Mutating a nanobody against a DUF86 domain-containing protein

Our target is a DUF86 domain-containing protein from Methanoregulaceae: MSEKRAYALFLYDMACAVDKILEYTKSLSRQNLLENELVKDAILRNIQVLGDAAKKVPPEFIASHQEIDWKGIAGLRDIITHQYFRVDWNILWTTIQEDLPPLSSTLHSLLERSLADDNGRSV

We start from this nanobody, numbered sequentially along the chain, as is the target: QLQLVESGGGLVQAGGSMRLSCAASGSISSDIMGWHRQAPGKQRELVAAIVLRVVIYDDSVKGRFTISRDNTKNTVYLQMNSLKVEDTAVYYCARKEVGDEDWGYWGQGTQVTVSS

In silico complex, binder last:
């Protein structure tokens, strides 16, 4: 049983969650987001998916990939789960615009390398 | 072991401003950090929290208080503006462990007194 294939599934879940948040917000202004409860709920759900998947990534992968703030992402999920109605959406908007695009790029790069490694071993 | 030390409290007139600081003995850059307060005769309540860049506020302080963090100084701040007499309390800095329901690390607290 390959541990590398197990973590790839969690990387995929993380990448999908980030990409959904980015897709849901790409044509919105900050004010549009603040007025759209459906999109807000979708964002909060995908942050939960993101943080839950991050908690499942094996410790040795985390140790070798500190370019991702795994602990911070898991903490964000925890606070949103208990305090979602107190979230400052102005700050969360900034997080979406500034922090999620580079995270998406990093996750996709790691996922592609994980899949290439599996194909190379099969060959 | 992480230690948290609050400072900056004191006496201020209603409508005034005050900034609290919480110096940590180690890195807090990835932690859930928060400010709680306990007014006389009341239970301790969460005032504000920060994780990564994301912040939350209790409704009673939203728009008046700002939590921030300087990771190079391992310090969390609470900027308090438009202070009211009901903001009078001991203010505590705290760190929450990921996955725990409770805050596991607390400072000793700093008194804030708002006079009319």
């Amino acid at each position: 049983m390959s541990e590398k294939r197990a973590y790839a599934l969690f990387l995929y879940d993380m990448a999908c969650a980030v990409d959904k948040i980015l897709e849901y917000t790409k044509s919105l202004s900050r004010q549009n987001l603040l007025e759209n409860e459906l999109v807000k709920d979708a964002i909060l759900r995908n942050i939960q998916v993101l943080g839950d998947a991050a908690k499942k990534v094996p410790p040795e992968f985390i140790a070798s990939h500190q370019e991702i703030d795994w602990k911070g992402i898991a903490g964000l999920r925890d606070i949103i789960t208990h305090q979602y109605f107190r979230v400052d959406w102005n700050i969360l908007w900034t997080t979406i615009q500034e922090d999620l695009p580079p995270l998406s790029s990093t996750l996709h790069s790691l996922l592609e390398r994980s899949l290439a490694d599996d194909n190379g071993r099969s060959v | 072991q992480l230690q948290l030390v609050e400072s900056g409290g004191g006496l201020v007139q209603a409508g005034g401003s005050m900034r609290l600081s919480c110096a940590a003995s180690g890195s807090i850059s990835s932690d859930i950090m928060g400010w709680h307060r306990q007014a006389p005769g009341k239970q301790r309540e969460l005032v504000a929290a920060i994780v990564l860049r994301v912040v939350i506020y209790d409704d009673s302080v939203k728009g008046r208080f700002t939590i921030s963090r300087d990771n190079t100084k391992n310090t969390v701040y609470l900027q308090m503006n438009s202070l009211k007499v009901e903001d009078t309390a001991v203010y505590y800095c705290a760190r929450k462990e990921v996955g725990d329901e409770d805050w596991g690390y607390w400072g000793q607290g700093t008194q804030v007194t708002v006079s009319s």

Every structure and outcome here is a computed prediction, and none has been tested by experiment.

1. We begin with V98F in the nanobody's CDR3, and it underperforms the starting design in silico. The valine rests against A74, a small residue on a target helix. With phenylalanine, the nanobody cannot be placed reliably, so we have no new contacts to read. The ring may be too bulky for that spot. The starting design remains the parent, the one we mutate next.

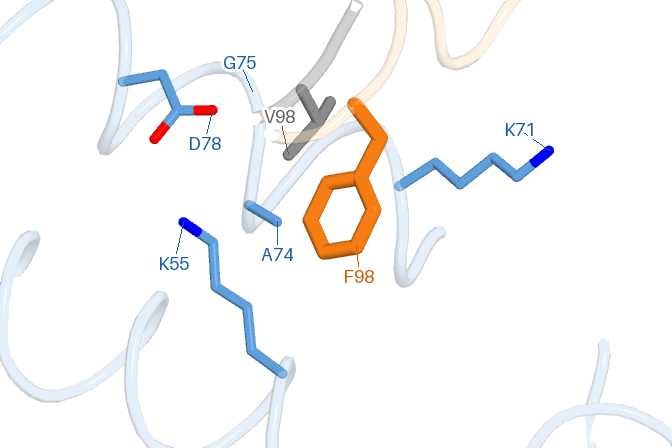
V98F is shown near target K71, A74 and D78, with the old side chain in gray, the new one in orange and target residues in blue. Here and below, any dashes link polar atoms that lie close in one sampled model; the text follows the consensus of the predictions, so the two can differ.

2. Next come V51I and L52V in CDR2, together a predicted loss. In the parent, V51 lies against target G75, L76 and I79, and L52 against target D69, G72 and L76. The mutant has no dependable binding position. Both mutations keep the hydrophobic character, so shape probably matters here, though we cannot say which is responsible.

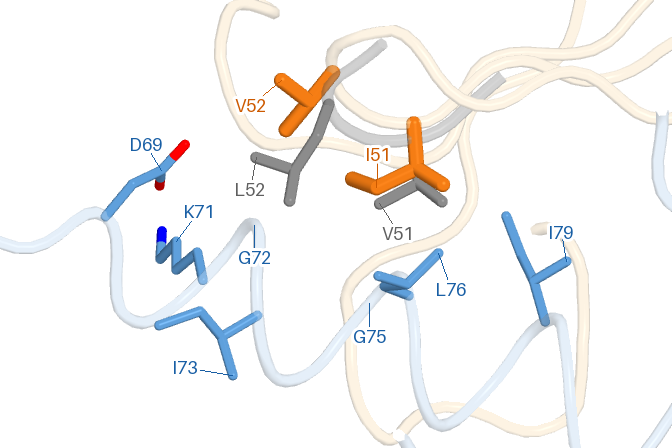
V51I and L52V appear beside target D69, G72, G75, L76 and I79.

3. Pairing D31W in CDR1 with L52S is expected to hurt. Tryptophan cannot replace the salt bridge from D31 to target K71, and serine offers little of the leucine's nonpolar surface. Either could explain the result, but how this mutant sits is uncertain.

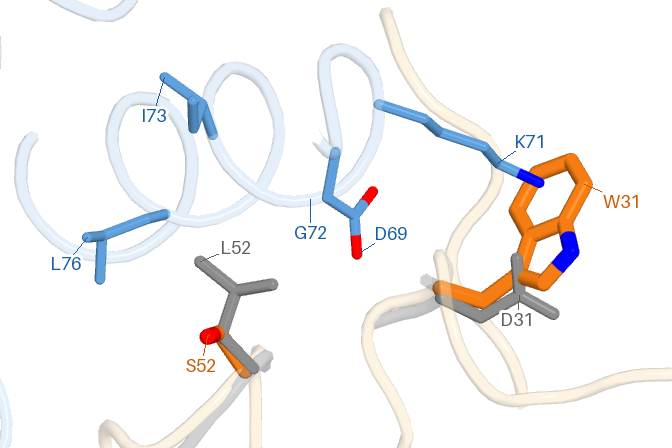
D31W and L52S, overlaid on the parent's pose, are shown with target D69, K71, G72 and L76.

4. Now we combine V55T in CDR2 with G99D in CDR3, and the mutant far outperforms the parent in silico. Threonine keeps the backbone hydrogen bond to target D88 and trades the valine's packing against target D88 and I91 for a further hydrogen bond to D88. The nanobody's new D99 reaches target K55 and forms a salt bridge. It retains the glycine's backbone hydrogen bond to target D78, although that puts like charges close together. Nearby, nanobody V51 picks up target G72, and R53 picks up target I91. The new polar pairings plausibly explain the gain, but we cannot divide the credit. This mutant becomes the parent.

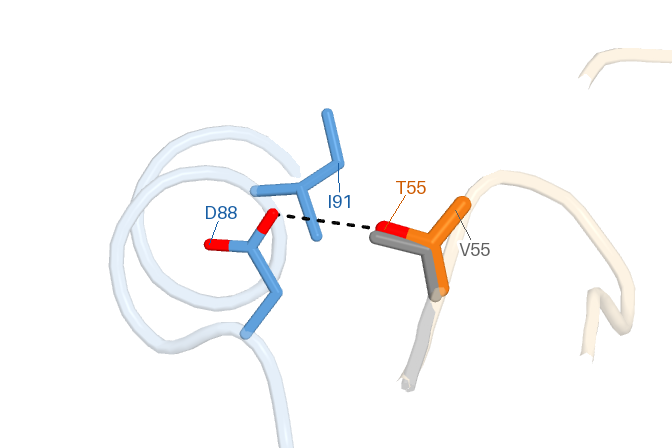
V55T is shown with target D88 and I91.

5. D31I, on its own, brings a large predicted loss. Isoleucine has no charge to offer target K71, and the nanobody no longer settles into a clear position. Because this is a single mutation, it gives us more direct reason to think that the salt bridge matters.

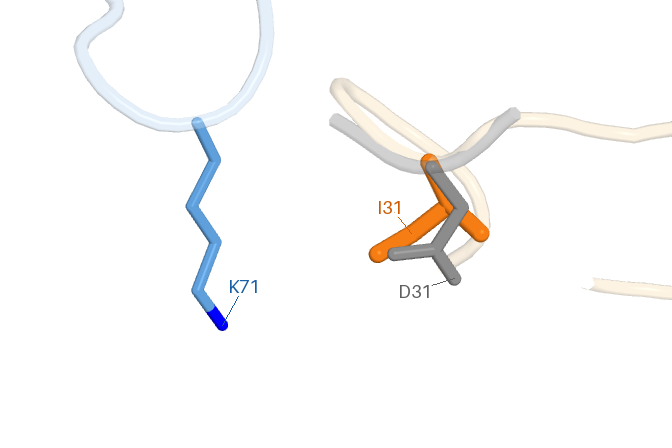
D31I appears next to target K71.

6. The mutant carrying T55V and E97D underperforms in silico. The restored valine regains its packing with target D88 and I91 but gives up the threonine's extra hydrogen bond, and nanobody R53 loses touch with I91. Nanobody position 97 only grazes target D78 with either acid. That points toward position 55 as the cause, without isolating it.

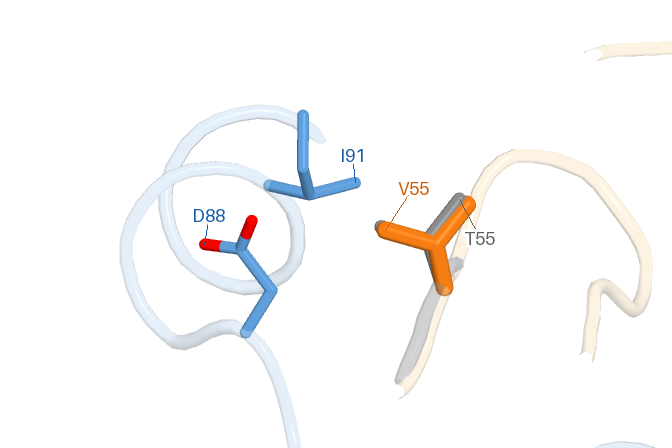
T55V is drawn beside target D88 and I91.

7. Together, I32E and V51H are expected to hurt badly. The parent's I32 covers target G75, while V51 covers target G72, G75, L76 and I79. Glycines leave a helix surface open to close approach by nonpolar side chains. An acid and a polar ring probably suit that surface poorly, though the mutant's placement is too uncertain to show it.

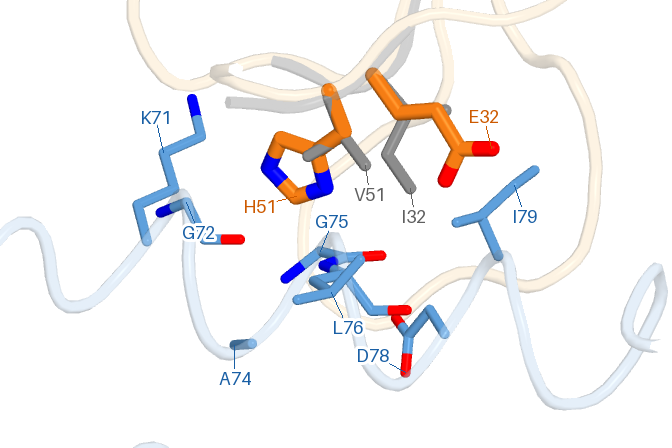
I32E and V51H, overlaid on the parent's pose, appear with target G72, G75, L76 and I79.

8. R53K in CDR2 leaves us about level with the parent in silico. Arginine forms salt bridges with target E98 and D99 and leans on target I91. Lysine touches and pairs with only the target's D99, while the nanobody's own D99 loses its packing against target K55. Keeping a positive charge at this acidic patch seems to be enough. The parent keeps its arginine.

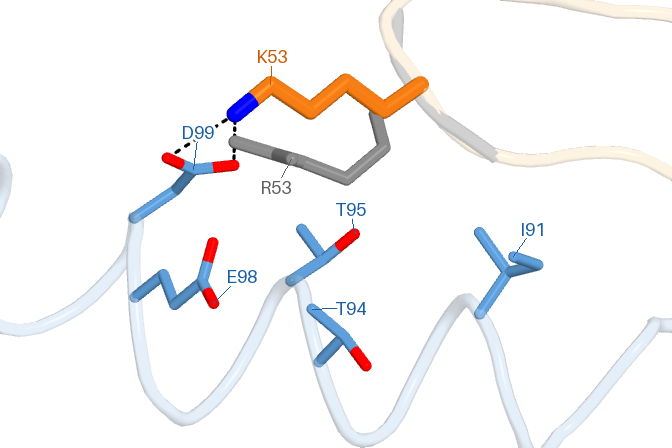
R53K is shown with target I91, E98 and D99.

9. With S30N and L52G, we see a large predicted loss. S30 normally hydrogen bonds to target D69 and touches K71, and L52 spreads across target D69, G72, I73 and L76. Glycine removes that side chain altogether and may loosen the loop. No reliable arrangement emerges for the mutant, and either mutation could contribute.

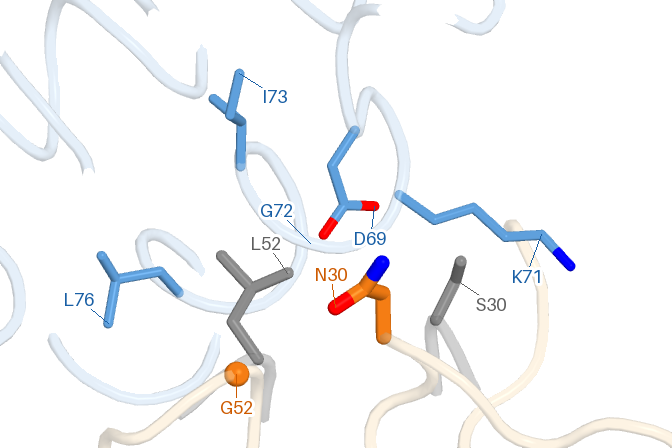
S30N and L52G are drawn near target D69, K71, G72, I73 and L76.

10. The combination of D31E and D102E outperforms the parent in silico. Glutamate 31 preserves the salt bridge to target K71 with a longer reach, while nanobody position 102 makes no lasting target contact before or after. Elsewhere, nanobody I32 now touches target D78, and nanobody K96 forms a salt bridge with it. The nanobody's R95 is no longer close to the like charge of K71, although its D99 loses packing with target K55. Perhaps the longer acid lets the loops settle differently, but neither mutation is tested alone. We carry both forward in the new parent.

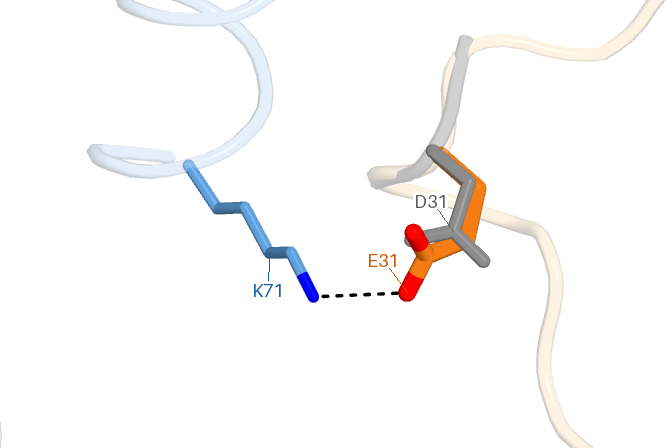
D31E is shown with target K71.

11. S30P with D58L is expected to hurt a great deal. Proline lacks the hydroxyl that serine offers target D69, and it constrains the backbone. Leucine cannot make the salt bridge that nanobody D58 forms with target R86. We have probably removed polar anchors in separate places, and the mutant's position on the target is unresolved.

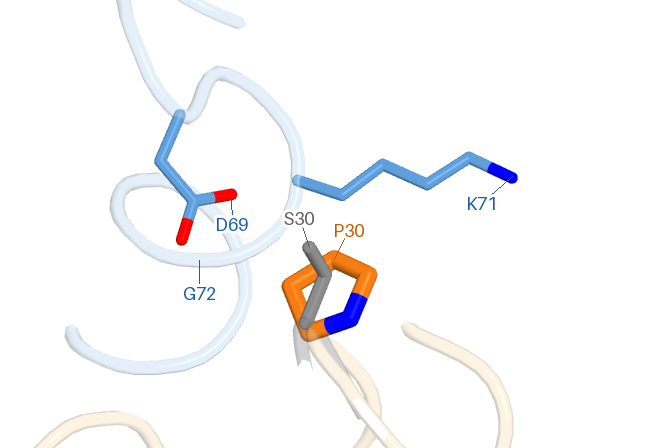
S30P appears beside target D69, K71 and G72.

12. V51Q alone heavily underperforms in silico. Glutamine still lies against target G75, L76 and I79, and it even hydrogen bonds to the backbone of target G72. But look at the rest of the nanobody: I32 loses target D78, L46 loses target Q83, and L52 loses target D69. The longer, polar side chain seems to disturb the surrounding fit by more than a hydrogen bond can repay.

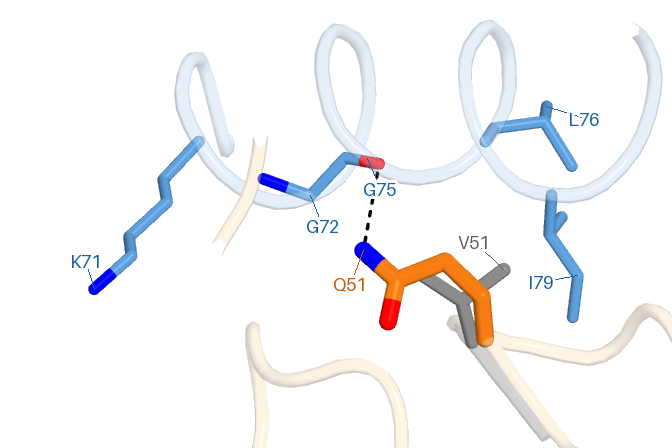
V51Q is drawn with target G72, G75, L76 and I79.

13. Combining L52V with Y57E gives a large predicted loss. The shorter valine keeps target G72 but no longer reaches D69, I73 or L76. Nanobody Y57 has a backbone hydrogen bond with target R86, whereas glutamate hardly meets that residue, despite their opposite charges. Both the lost packing and the lost backbone pairing are plausible causes.

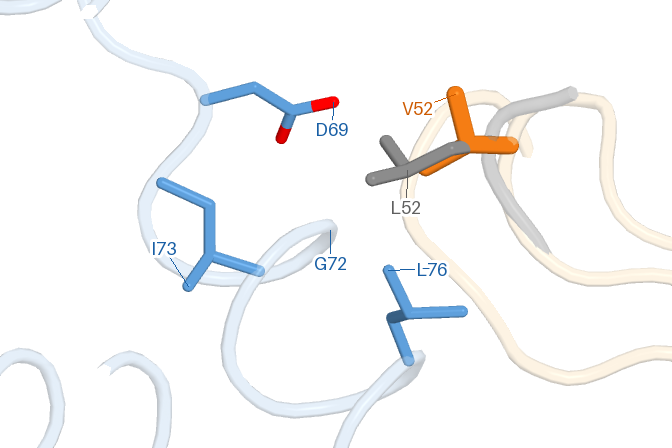
L52V is shown beside target D69, G72, I73 and L76.

14. Now we take S30N by itself, and it is expected to hurt severely. Asparagine still touches target K71, but the hydrogen bond to target D69 is gone. An amide can certainly make hydrogen bonds, so the likely lesson is geometry: the short serine puts its hydroxyl where D69 can use it.

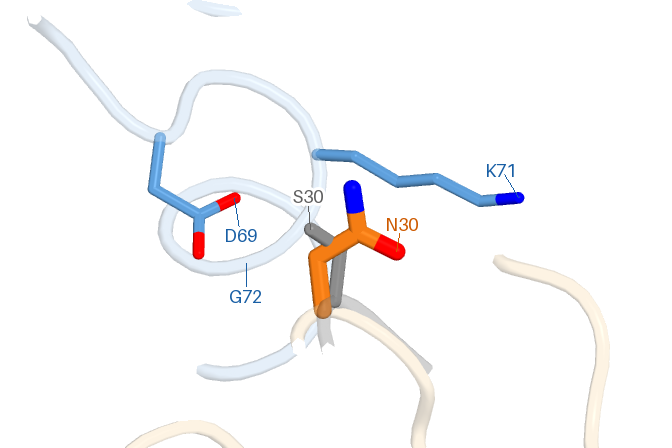
S30N appears with target D69, K71 and G72.

15. R53K, tried on the current parent, makes essentially no predicted difference. Lysine gives up the arginine's contacts with target I91 and T94 and its salt bridge to target E98, but still pairs with target D99. Again, charge appears to count for more than the exact side chain. The parent stays as it is.

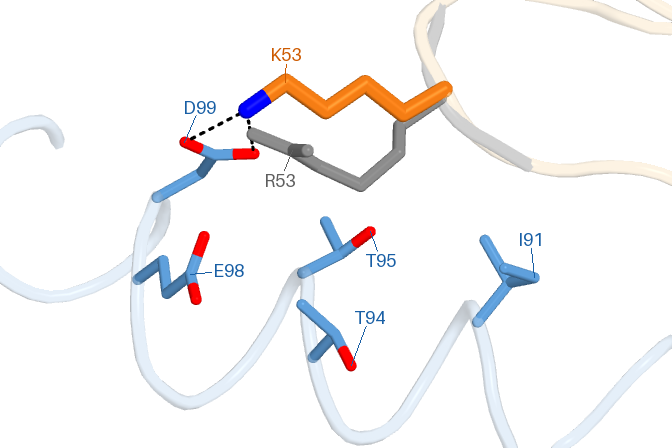
R53K is drawn among target I91, T94, E98 and D99.

16. At the same position, R53N is a predicted loss. Neutral asparagine replaces the salt bridges with a hydrogen bond to target D99. Farther along CDR2, T55 loses its extra hydrogen bond to target D88, and Y57 loses its backbone bond to target R86. Set beside lysine, this suggests that a long, positive side chain helps seat the whole segment.

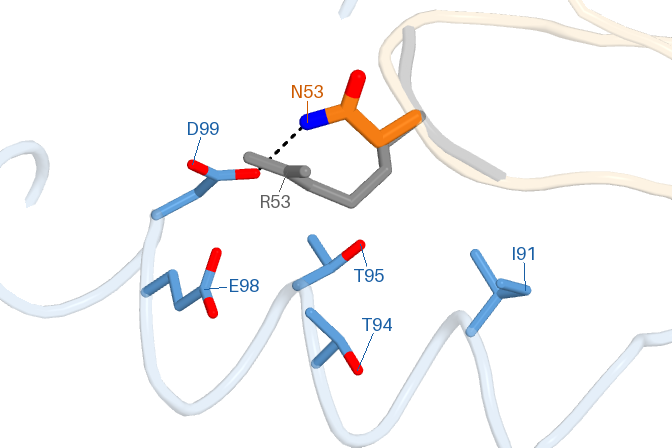
R53N is shown near target T94, T95, E98 and D99.

17. The mutant with R53S and V98A underperforms by a wide margin in silico. Serine hydrogen bonds to target T95 but leaves target E98 and D99 without their partner. Alanine touches target A74, where this parent's valine touches target D78. The nanobody's D99 is also no longer near the like charge of D78, but any relief is evidently too little. Losing the positive charge fits what we saw with asparagine, though V98A may add to the cost.

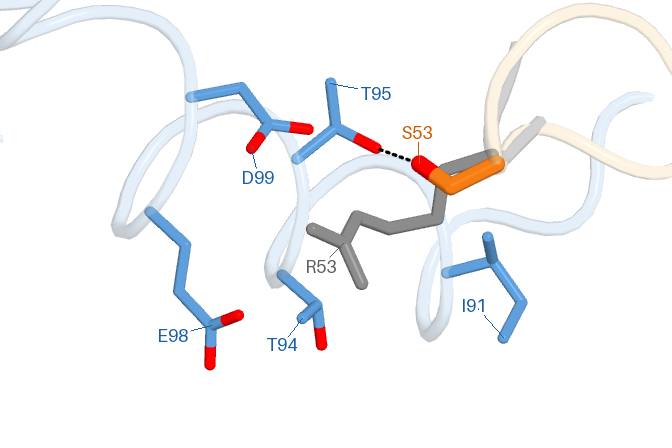
R53S appears beside target T95, E98 and D99.

18. T55E together with E101D produces a steep predicted loss. Glutamate 55 keeps the backbone bond to target D88 and touches target I91, but it sets a negative charge beside D88, where threonine offered a hydrogen bond. Nanobody R53 loses its packing with target I91 and T94, while nanobody D99 regains packing with target K55. Nanobody position 101 goes from no stable contact to just brushing target H82. Repulsion at position 55 is therefore the likelier cause, though it is not isolated.

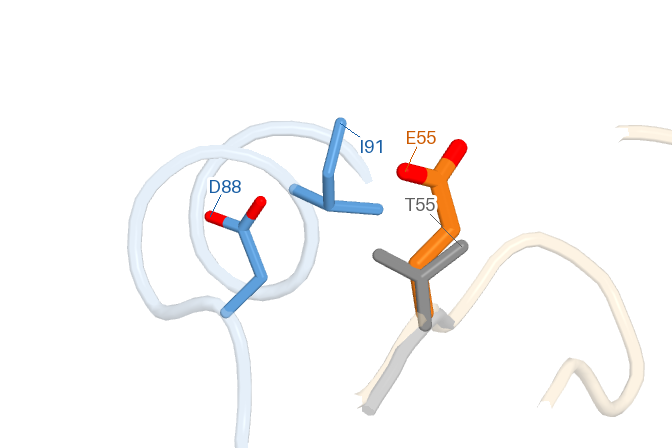
T55E is drawn with target D88 and I91.

19. A49G in CDR2 is expected to help. Alanine and glycine alike only skim target I79, so the contacts do not explain the gain. Removing a methyl group might let the nanobody adjust internally, but that is conjecture. We keep this mutation.

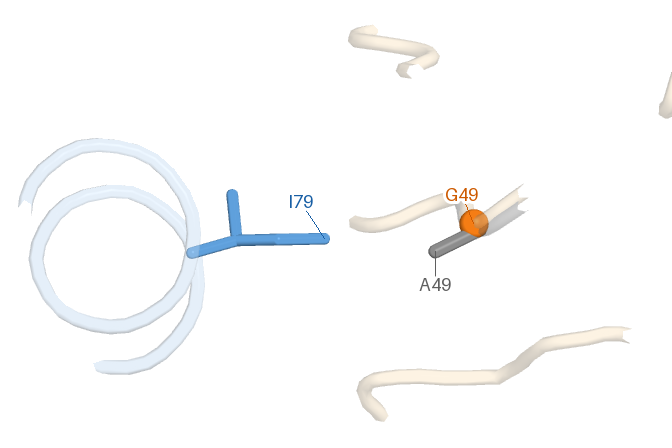
A49G is shown near target I79.

That mutant is the best design overall. It carries D31E, A49G, V55T, G99D and D102E, has a confidently modelled interface, and far outperforms the start in silico. Here is its sequence: QLQLVESGGGLVQAGGSMRLSCAASGSISSEIMGWHRQAPGKQRELVAGIVLRVTIYDDSVKGRFTISRDNTKNTVYLQMNSLKVEDTAVYYCARKEVDDEEWGYWGQGTQVTVSS

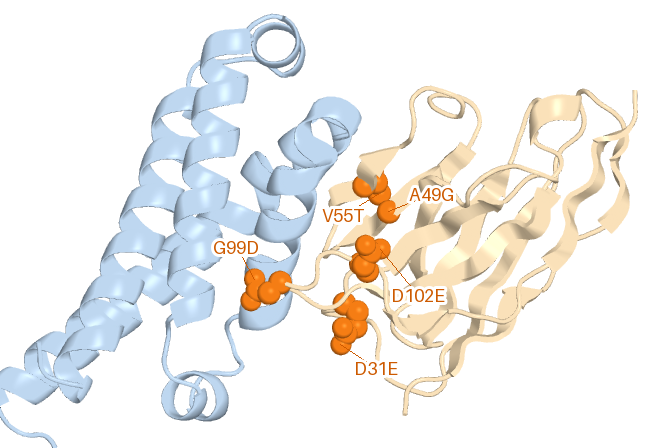
The whole final complex shows the target in pale blue and the nanobody in pale orange, with side chains that differ from the start as orange spheres.

So what does this target want? The predictions favor a closely fitted hydrophobic center, with nanobody I32, V51 and L52 over the target helix bearing G72, G75, L76 and I79. Nanobody V54 and I56 extend that packing, though neither is mutated here. Alongside, nanobody T55 and Y57 pair backbone to backbone with target D88 and R86, and a small hydroxyl side chain appears to suit position 55. Glycine is favored over alanine at nanobody position 49, for reasons we cannot see.

Around that center, the predictions favor matched polar partners: serine at 30 for target D69, an acid at 31 for target K71, and arginine or lysine at 53 for the target's acidic E98 and D99 patch. The best design also pairs its D58 with target R86, its K96 with target D78 and its D99 with target K55, although their separate contributions are untested.

What should we avoid? The predictions argue against removing the charge at nanobody position 31 or 53, swapping serine 30 for an amide, or putting a large ring at 98. With less certainty, since most of these mutations come in pairs, they also argue against enlarging V51, shortening L52, or placing an acid at 55 beside the target's D88.